# Binder design notes: a minibinder on a DUF1311 domain

The residue to notice first in this site is a tyrosine. It sits on a helix of the target, with one lysine directly before it in sequence and another three residues after it. A binder here has to offer something to an aromatic ring and to positive charge at close quarters.

The target is a DUF1311 domain-containing protein from Winogradskyella, and the binder is a minibinder, a small helical protein.

Target sequence: MRFRIFYKLLFGSMLFGFSQNTKDVGFIKEQTYLKYSEKVDCNNTSGSNFETRICLNIKLRRVDSIMLSKFDKFVNTVNNDSLKSIFLDYQKNWEAERKSISLLKSDGFKGHVEAIIYMSSMVELTKLRLKAIANILDEED

Starting design: MLSEEEVKELKKAVAALRKKIEKYMSKLSDNKKEAFDDVLEDLELAEEEGNVDLFEQVVQDFENTKKIVKKDQ

Structure prediction before any mutation:
């Protein structure tokens, strides 16, 4: 009985926490800012937070796409289905960890500043994961 | 660290800029207004933290956002 109550409280807290954690300023407002991405030259910005946020969003999408492509390549080298499943689960949990750490770092900020801190953390953590996967594949990345 | 007088001057400047931003936003469609919500939140953060550098960044962000949002017609 205590375990079932504790589990329900943890699940409810996680669900409520997920609602709070979906306040990914970059993700939630991505559509609003992404429609302006073609108006921003990320090789020559004015240094405004509006432009920095857009360019970080673009960079995050690029590094995330590359990381996921490398992960897929790695998983396809695994011939053991049980082991493949373990790595698929690890990747999913790592993606949740990346988000949680980035939310922690941006906690207490707001506006563009919050989004910039969040996305900078997401980019750096994704680069680290990409390097880890590339090492498994014995590739230089 | 800002002096008490510098904090008062910052609050005065923040209030004036907020009014200017909100006046500009009132002329926009709701979709375009959303592009300025985070400019206003950064302005609030600058005031809360006594951050003059962020306040100056918000001034630049407002002008840059106006240029970009208008061009996206």
């Amino acid at each position: 009985m205590r375990f079932r109550i504790f589990y329900k409280l943890l699940f409810g807290s996680m669900l409520f926490g997920f609602s709070q954690n979906t306040k990914d300023v970059g993700f939630i407002k991505e559509q609003t800012y992404l429609k302006y991405s073609e108006k921003v030259d990320c090789n020559n910005t004015s240094g405004s937070n509006f432009e920095t946020r857009i360019c970080l969003n673009i960079k995050l999408r690029r590094v995330d796409s590359i990381m996921l492509s490398k992960f897929d390549k790695f998983v396809n080298t695994v011939n053991n289905d049980s082991l493949k499943s373990i790595f698929l689960d690890y990747q999913k949990n790592w993606e949740a960890e990346r988000k949680s750490i980035s939310l922690l770092k941006s906690d207490g900020f707001k506006g563009h500043v919050e989004a910039i801190i969040y996305m900078s953390s997401m980019v750096e953590l994704t680069k680290l994961r990409l390097k880890a996967i590339a090492n498994i594949l014995d590739e230089e990345d | 660290m800002l002096s008490e007088e510098e904090v008062k001057e910052l609050k005065k400047a923040v209030a004036a800029l907020r009014k200017k931003i909100e006046k500009y936003m009132s002329k926009l469609s709701d979709n375009k207004k959303e592009a300025f919500d985070d400019v206003l939140e950064d302005l609030e953060l600058a005031e809360e933290e006594g951050n003059v550098d962020l306040f100056e960044q918000v001034v630049q962000d407002f002008e840059n956002t106006k240029k970009i949002v208008k061009k996206d017609q």

That tyrosine is the target's Tyr36, between Lys35 and Lys39. Around it lie more positive charges (Lys29, Arg53, Lys110), the aromatic Phe50, and loops containing Ser46, Gly47 and Ser48 on one side and Gly108 to Gly111 on the other. The binder meets this surface with its second and third helices.

All structures and binding changes below are computed, not measured: they reflect how favorably a structure prediction model judges each variant's interface. Each variant is compared with the parent, the best design so far. Before reading on from each substitution, try to guess its effect.

1. Variant 1 carries p.Asp37Glu and p.Asp61Ser. It is predicted to bind far more weakly, so the starting design remains the parent. In the parent, binder Asp37 on helix 2 only grazes the target's Lys29. Asp61 on helix 3 does more: it packs against Ser48 and Asn49 and hydrogen-bonds to the backbone of Asn49. The variant gives no reliable placement of the binder, so its new contacts cannot be read. Serine is smaller than aspartate and uncharged, which may leave the Asn49 contact poorly replaced, but the substitutions came together and neither can be blamed alone.

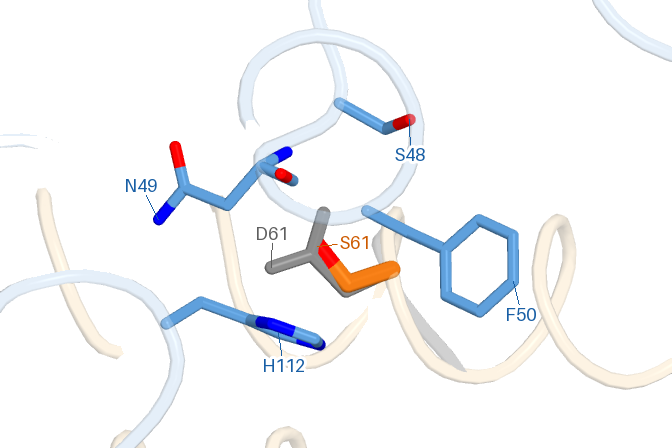
Close-up of p.Asp61Ser, laid onto the earlier design's pose, with the old side chain gray, the new one orange and the target's Ser48, Asn49, Phe50 and His112 blue. In every panel, a dashed line is a polar contact in that particular model; the text goes by what most predictions agree on, which may be fewer bonds.

2. Variant 2 carries p.Lys32His and p.Asp61Glu. Computed binding goes down by a large margin, and the parent is unchanged. Lys32, on helix 2, has no lasting contact with the target to lose. Asp61 again has its packing on Ser48 and Asn49 and its bond to the Asn49 backbone at stake. Glutamate keeps the negative charge but is longer, so charge alone may not be enough at this position. The model again finds no trustworthy pose, and the pairing leaves the cause open.

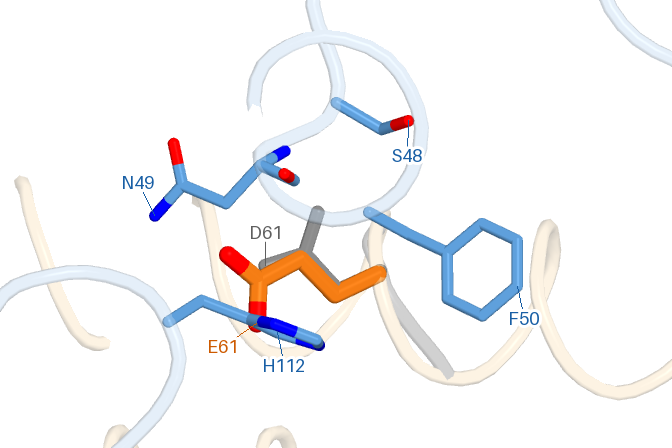
Close-up of p.Asp61Glu, laid onto the earlier design's pose, with the target's Ser48, Asn49, Phe50 and His112.

3. Variant 3 carries p.Val69Met alone. The predicted effect is negative and large, so the parent stays. Val69 sits near the end of helix 3 and packs against the target's Tyr36. Methionine is also hydrophobic, but longer and more flexible. A plausible inference is that this spot beside the ring suits a compact side chain. With the binder's position now uncertain, the model does not show what methionine touches instead.

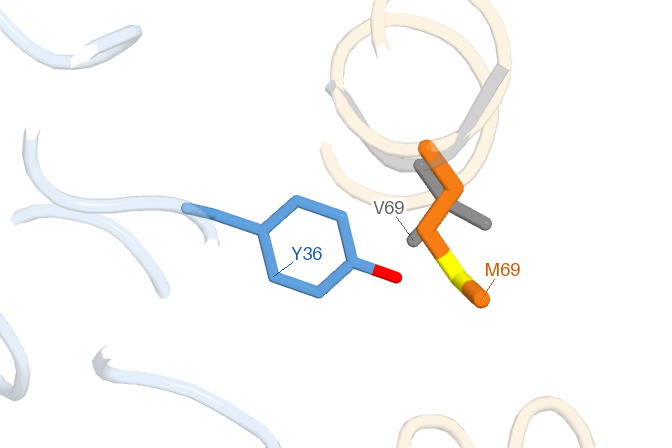
Close-up of p.Val69Met, with the target's Tyr36.

4. Variant 4 carries p.Val39Thr, p.Leu45Gln and p.Asn64Asp. It ranks higher in the predictions and becomes the new parent. On helix 2, residue 39 merely skims His112 before and after. Leu45 packs on Lys110 and Val113, whereas Gln45 hydrogen-bonds to the backbone of Gly108 and Lys110 and packs on Phe109. On helix 3, Asn64 bonds to Ser48 and Glu51 and packs on both; Asp64 bonds to Ser46, packs on Ser48 and brings its negative charge close to that of Glu51. Elsewhere, Glu41 loses its packing on Lys110, Lys71 loses its backbone bond to Lys39, and Asp38 now bonds to Tyr33 through its backbone. The polar glutamine probably suits the exposed loop backbone, but the gain belongs to the set, not to any one substitution.

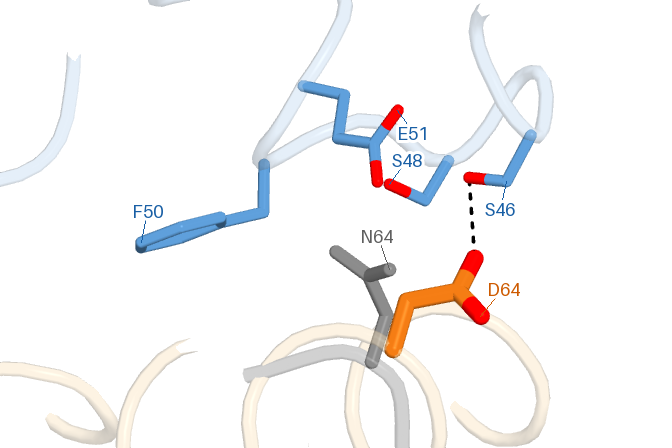
Close-up of p.Asn64Asp, with the target's Ser46, Ser48, Phe50 and Glu51.

5. Variant 5 carries p.Ala35Met. Computed binding falls steeply, and Variant 4 remains the parent. Ala35, on helix 2, packs on Tyr36. Methionine reaches more of the target, packing on Thr32, Tyr33 and Tyr36, and binder Asp72 gains a hydrogen bond to Tyr36. In exchange, Glu34 and Asp38 lose their backbone bonds to Tyr33, and Asp38 no longer packs there. The bulkier side chain may crowd this part of the interface. More contact at one position is not automatically a better interface.

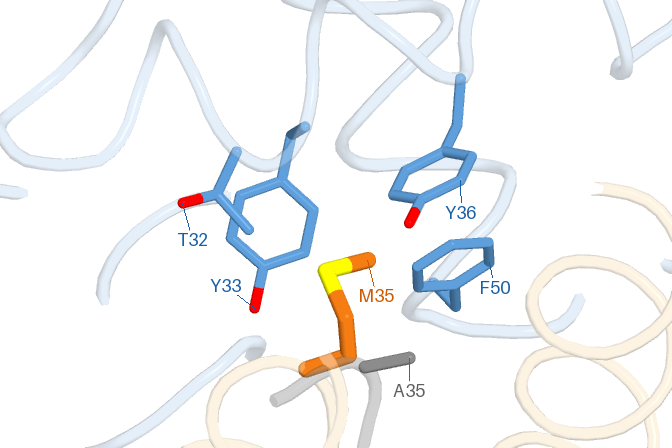
Close-up of p.Ala35Met, with the target's Thr32, Tyr33, Tyr36 and Phe50.

6. Variant 6 carries p.Asp61Tyr. It is predicted to bind much more weakly than the parent, which is kept. This time position 61 is tested by itself. Aspartate's packing on Ser48 and Asn49 and its bond to the Asn49 backbone are replaced by a large aromatic side chain, and the model can no longer place the binder with confidence. Tyrosine's bulk and lack of negative charge may both count against it here.

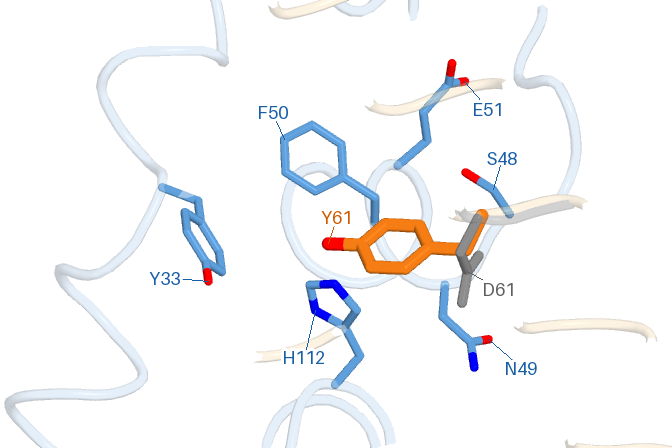
Close-up of p.Asp61Tyr, laid onto the earlier design's pose, with the target's Tyr33, Ser48, Asn49, Phe50, Glu51 and His112.

7. Variant 7 carries p.Asp38Glu. The predicted effect is strongly negative, and the parent does not change. Asp38, on helix 2, forms salt bridges with the target's Lys29 and Arg53, bonds to Tyr33 through its backbone, and packs on Tyr33, Gly111 and His112. Glutamate keeps the packing and the Arg53 salt bridge but loses the one to Lys29, and its bond to Tyr33 now comes from the side chain. The charge is the same, so the extra length is the likelier problem.

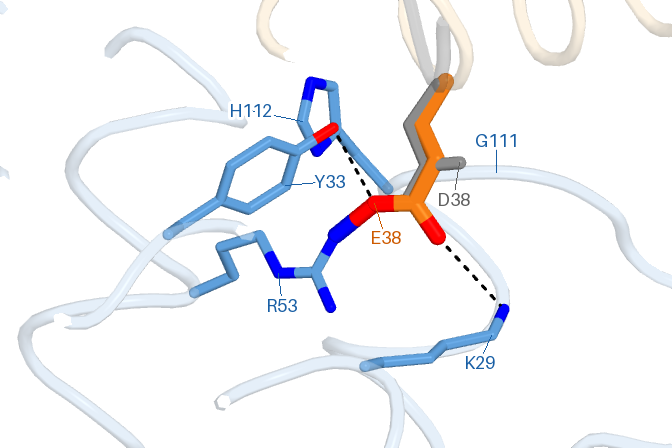
Close-up of p.Asp38Glu, with the target's Lys29, Tyr33, Arg53, Gly111 and His112.

8. Variant 8 carries p.Asp37Asn. Computed binding goes up, and this variant becomes the parent. The side chain just touches Tyr33 both before and after the substitution, which swaps a negative charge for a neutral amide of similar size. The only other recorded change is a loss: Glu34 gives up its backbone bond to Tyr33. The contacts therefore do not explain the gain.

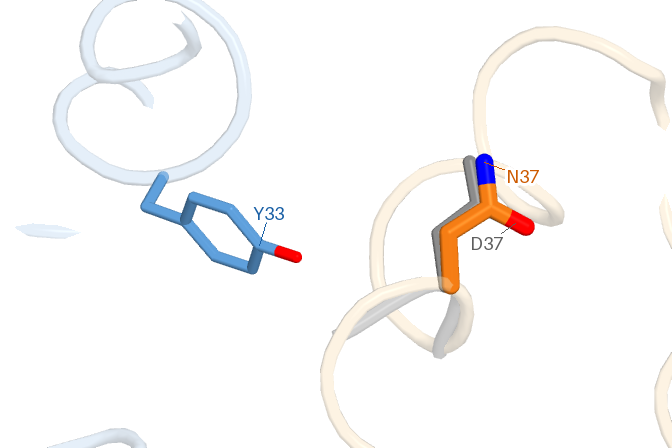
Close-up of p.Asp37Asn, with the target's Tyr33.

9. Variant 9 carries p.Asn31Met, p.Gln45Arg and p.Leu54Phe. It ranks far lower than the parent, which stays in place. Asn31 hydrogen-bonds to Lys35, Gln45 bonds to the backbone of Gly108 and Lys110 while packing on Phe109, and Leu54 lightly touches Asn49 and Val113. None of the replacements can be read in a dependable pose. Arginine would bring positive charge toward Lys110, a possible source of repulsion, but the damage cannot be divided among the substitutions.

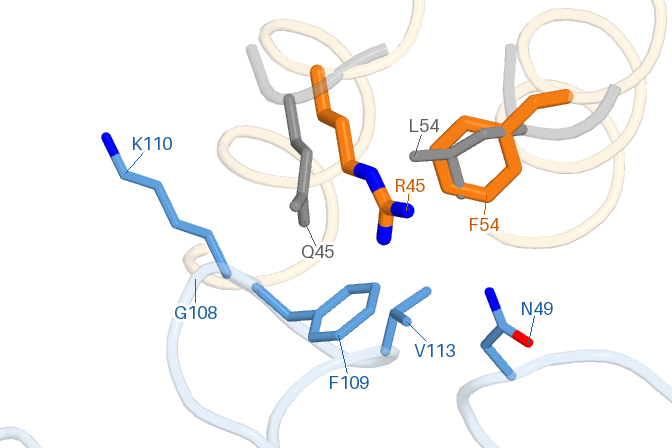
Close-up of p.Gln45Arg and p.Leu54Phe, with the target's Asn49, Gly108, Phe109, Lys110 and Val113.

10. Variant 10 carries p.Asp42Pro, p.Glu44Phe and p.Ile68Ala. Computed binding drops heavily; the parent is retained. Asp42 packs on Gly111 and His112 and bonds to the backbone of His112 and Val113. Glu44 scarcely meets Lys110, while Ile68 packs on Tyr36, Lys39 and Phe50. The binder's placement becomes unreliable. Proline commonly disrupts a helix, and position 42 lies within one, so that is a reasonable suspect, though not an isolated one.

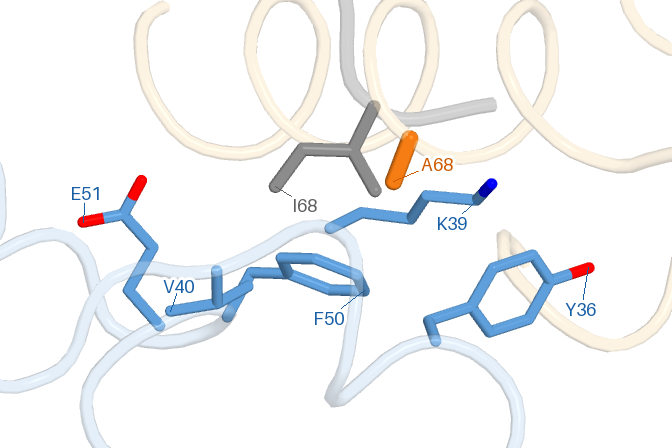
Close-up of p.Ile68Ala, with the target's Tyr36, Lys39, Val40, Phe50 and Glu51.

11. Variant 11 carries p.Gln45Val. It is predicted to bind far more weakly, and the parent is unchanged. Here position 45 is tested alone. Valine packs on Lys110 but cannot replace glutamine's side-chain bonds to the backbone of Gly108 and Lys110, and the packing on Phe109 goes too. Nearby, Asp42 loses its bond to the Val113 backbone and Glu48 its salt bridge with Lys110. The likely lesson is that a polar side chain serves this loop better than a purely hydrophobic one.

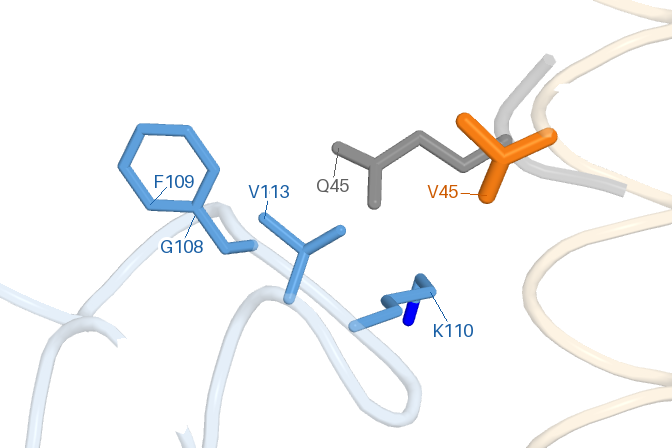
Close-up of p.Gln45Val, with the target's Gly108, Phe109, Lys110 and Val113.

12. Variant 12 carries p.Glu41Lys and p.Asp61Leu. The predicted effect is negative and large, so the parent holds. Glu41 forms a salt bridge with Lys29, bonds to the Gly111 backbone and packs on Gly111; Lys41 packs only on Lys110 and Gly111. Leu61 trades Asp61's contacts with Ser48 and Asn49 for packing on Phe50 and His112. The whole pose shifts, and Asp42, Gln45 and Gln57 each lose a loop contact. Placing a lysine among target lysines probably costs favorable charge pairing, but the shares of the two substitutions are unknown.

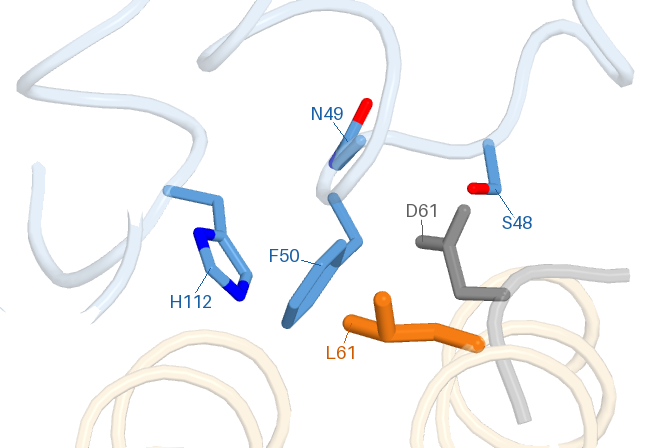
Close-up of p.Asp61Leu, with the target's Ser48, Asn49, Phe50 and His112.

13. Variant 13 carries p.Lys32Ala, p.Gln45Asp and p.Gln57Leu. Computed binding goes down sharply, and the parent stays. Residue 32 hardly meets Tyr36 either way. Asp45 packs on Lys110 but lacks glutamine's backbone bonds and its packing on Phe109. Leu57 loses the bond to the Gly47 backbone and the packing on Asn49. Asp61 turns to the Phe50 backbone and His112, giving up its packing on Ser48 and Asn49, while Glu41 stops packing on Gly111. Aspartate is shorter than glutamine, which may explain the missing bonds at position 45; the overall loss remains shared.

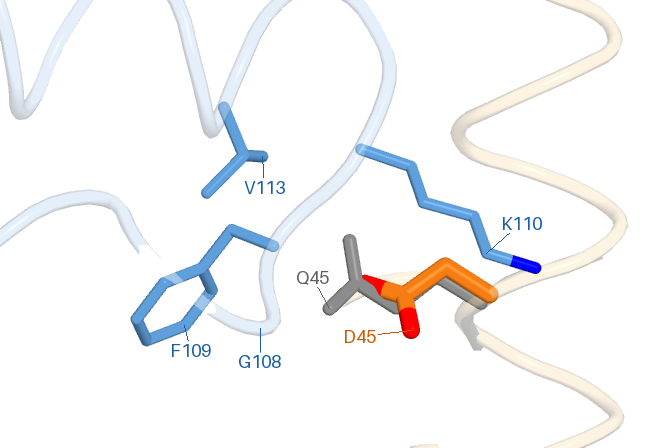
Close-up of p.Gln45Asp, with the target's Gly108, Phe109, Lys110 and Val113.

14. Variant 14 carries p.Asp38Pro, p.Gln45Phe and p.Leu54Phe. It ranks far below the parent, which is kept. At stake are Asp38's salt bridges with Lys29 and Arg53 and its bonds to Tyr33, Gln45's bonds to the loop backbone, and Leu54's light touch on Asn49 and Val113. No believable pose emerges. Proline removes the acidic group and is a poor fit within a helix, a likely contributor among substitutions that cannot be separated.

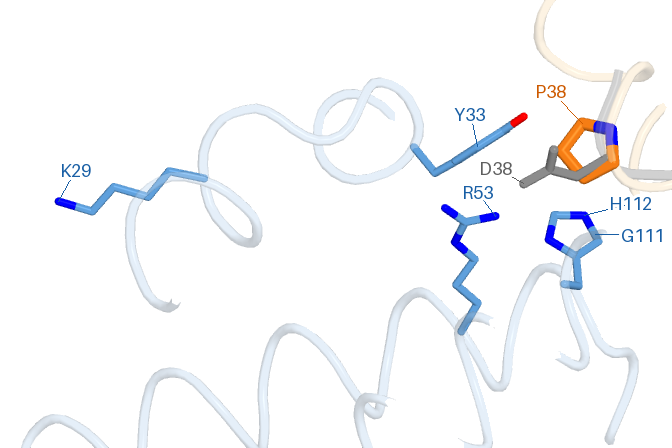
Close-up of p.Asp38Pro, with the target's Lys29, Tyr33, Arg53, Gly111 and His112.

15. Variant 15 carries p.Ile68Thr. It is predicted to bind more weakly, a plain loss rather than a collapse, and the parent remains. Threonine still packs on Tyr36, Lys39 and Phe50, as isoleucine does. Ala35 gains a backbone bond to Tyr33 and Asp61 one to the Phe50 backbone, while Asp42 loses its bond to the Val113 backbone and Asp61 its packing on Ser48. Threonine is smaller and more polar, so it probably makes a weaker hydrophobic partner for the aromatic residues.

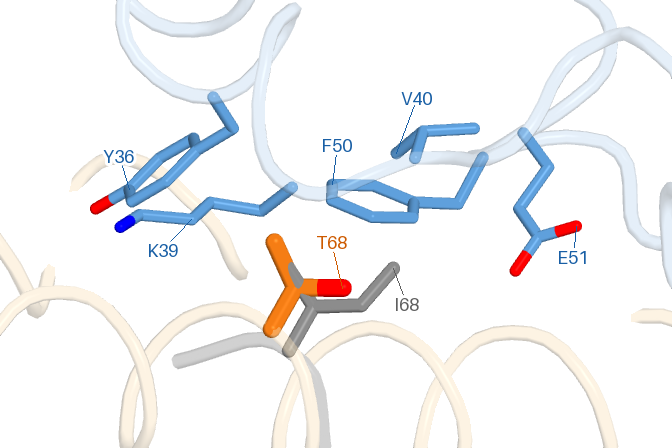
Close-up of p.Ile68Thr, with the target's Tyr36, Lys39, Val40, Phe50 and Glu51.

16. Variant 16 carries p.Glu48Ile and p.Gln60Arg. Computed binding is essentially level, so the parent is not replaced. Glu48 loses its salt bridge with Lys110, and Gln60 its bond to the Ser46 backbone and packing on Ser48; neither replacement finds a lasting partner. Even Gln45 loses its bonds to Gly108 and Lys110 and its packing on Phe109. The contacts alone would suggest a cost, and they do not explain why none appears.

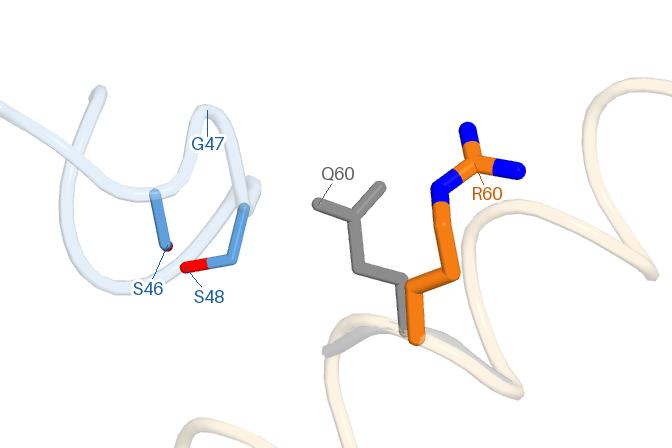
Close-up of p.Gln60Arg, with the target's Ser46, Gly47 and Ser48.

17. Variant 17 carries p.Glu34Asp and p.Lys71Trp. The predicted effect is close to neutral, and the parent carries on. Glu34 hydrogen-bonds to Thr32; the shorter Asp34 only brushes Thr32 and Tyr33. Lys71 packs on Lys39, while Trp71 makes slight contact with it. These contacts look dispensable in this pairing, though opposing effects could be hiding one another.

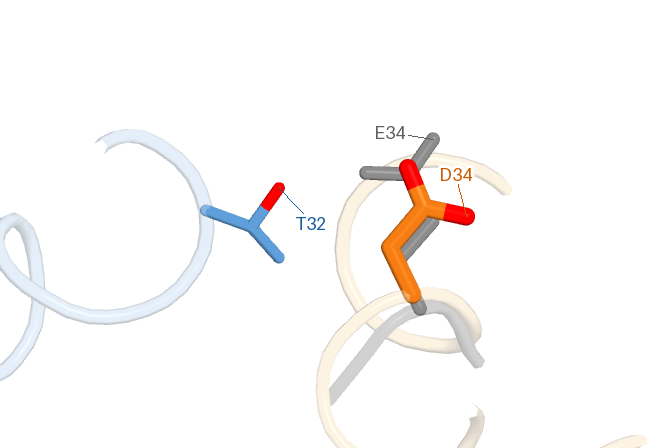
Close-up of p.Glu34Asp, with the target's Thr32.

18. Variant 18 carries p.Val59Lys and p.Gln60Leu. It ranks higher and becomes the new parent. Residue 59, on helix 3, has no settled contact with the target before or after. Leu60 keeps the packing on Ser48 but gives up glutamine's bond to the Ser46 backbone. The contacts do not account for the improvement, and the two substitutions are not separated.

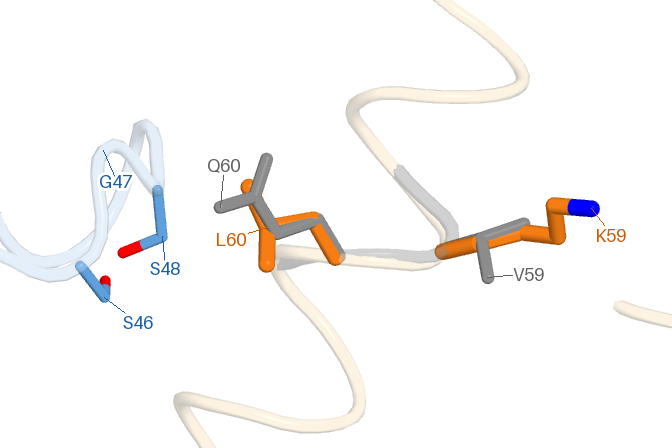
Close-up of p.Gln60Leu and p.Val59Lys, with the target's Ser46, Gly47 and Ser48.

19. Variant 19 carries p.Glu41Phe and p.Ile68Leu. Computed binding goes down, a plain loss, and Variant 18 stays the parent. Phe41 packs on Lys110 but has no charge to pair with Lys29, and the bond to the Gly111 backbone disappears. Leu68 packs on Lys39 and Phe50 and gains a backbone bond to Lys39, but loses Tyr36 and Glu51. Asp61 also swaps its Asn49 contacts for the Phe50 backbone. Losing the acid at position 41 may matter, but the substitutions share the result.

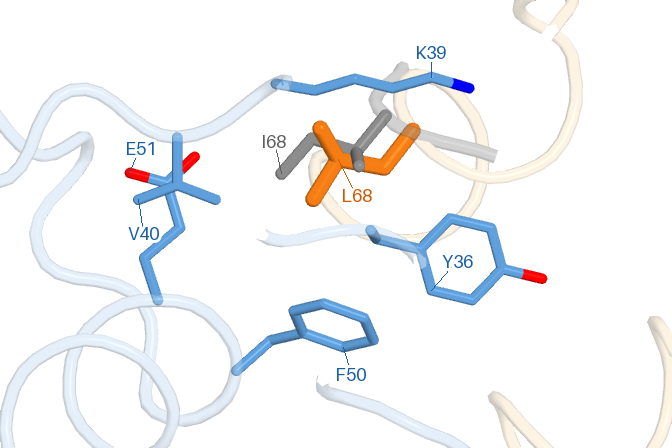
Close-up of p.Ile68Leu, with the target's Tyr36, Lys39, Val40, Phe50 and Glu51.

The best design overall is Variant 18, predicted to bind far more tightly than the starting design. It combines p.Asp37Asn, p.Val39Thr, p.Leu45Gln, p.Val59Lys, p.Gln60Leu and p.Asn64Asp.

Final design: MLSEEEVKELKKAVAALRKKIEKYMSKLSDNKKEAFNDTLEDLEQAEEEGNVDLFEQVKLDFEDTKKIVKKDQ

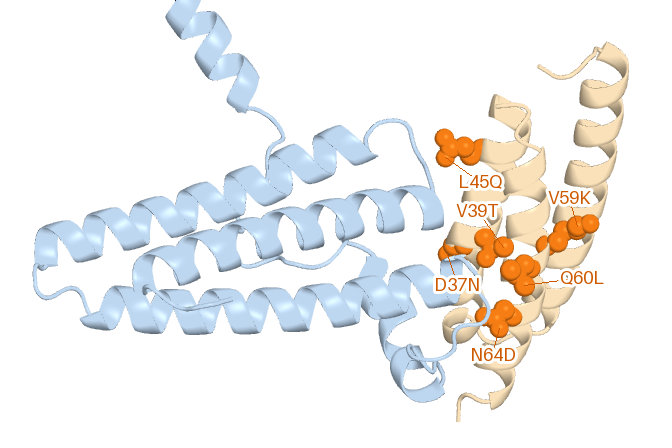
The whole final complex, with the target pale blue, the binder pale orange and the side chains that differ from the start shown as orange spheres.

What this target wants from a binder, as far as the predictions favor anything, begins with well-placed acids. Asp38 faces Lys29 and Arg53, and even glutamate is a poor substitute there. Asp61 holds the Asn49 backbone; every replacement tried ranks far lower, though only tyrosine was tested alone. Glu41, paired with Lys29 and the Gly111 backbone, also looks worth keeping, on evidence from combined substitutions.

Next comes a close hydrophobic fit around Tyr36 and Phe50. The predictions favor small Ala35, compact Val69 and branched, hydrophobic Ile68. Avoid methionine at 35 or 69, and be wary of polar threonine at 68.

At the Gly108 to Lys110 loop, they favor Gln45, whose side chain can bond to the backbone. Valine alone is much worse, and charged or aromatic replacements fare badly in combinations. Yet Variant 16 loses those glutamine bonds without a predicted penalty, so they are not the whole story.

Positions 34, 48 and 71 seem more tolerant in the pairs tested. Asn37, Lys59 and Leu60 accompany gains that their contacts do not explain, so treat them as useful observations, not rules. Proline within the contacting helix is best avoided, although it was never tested alone.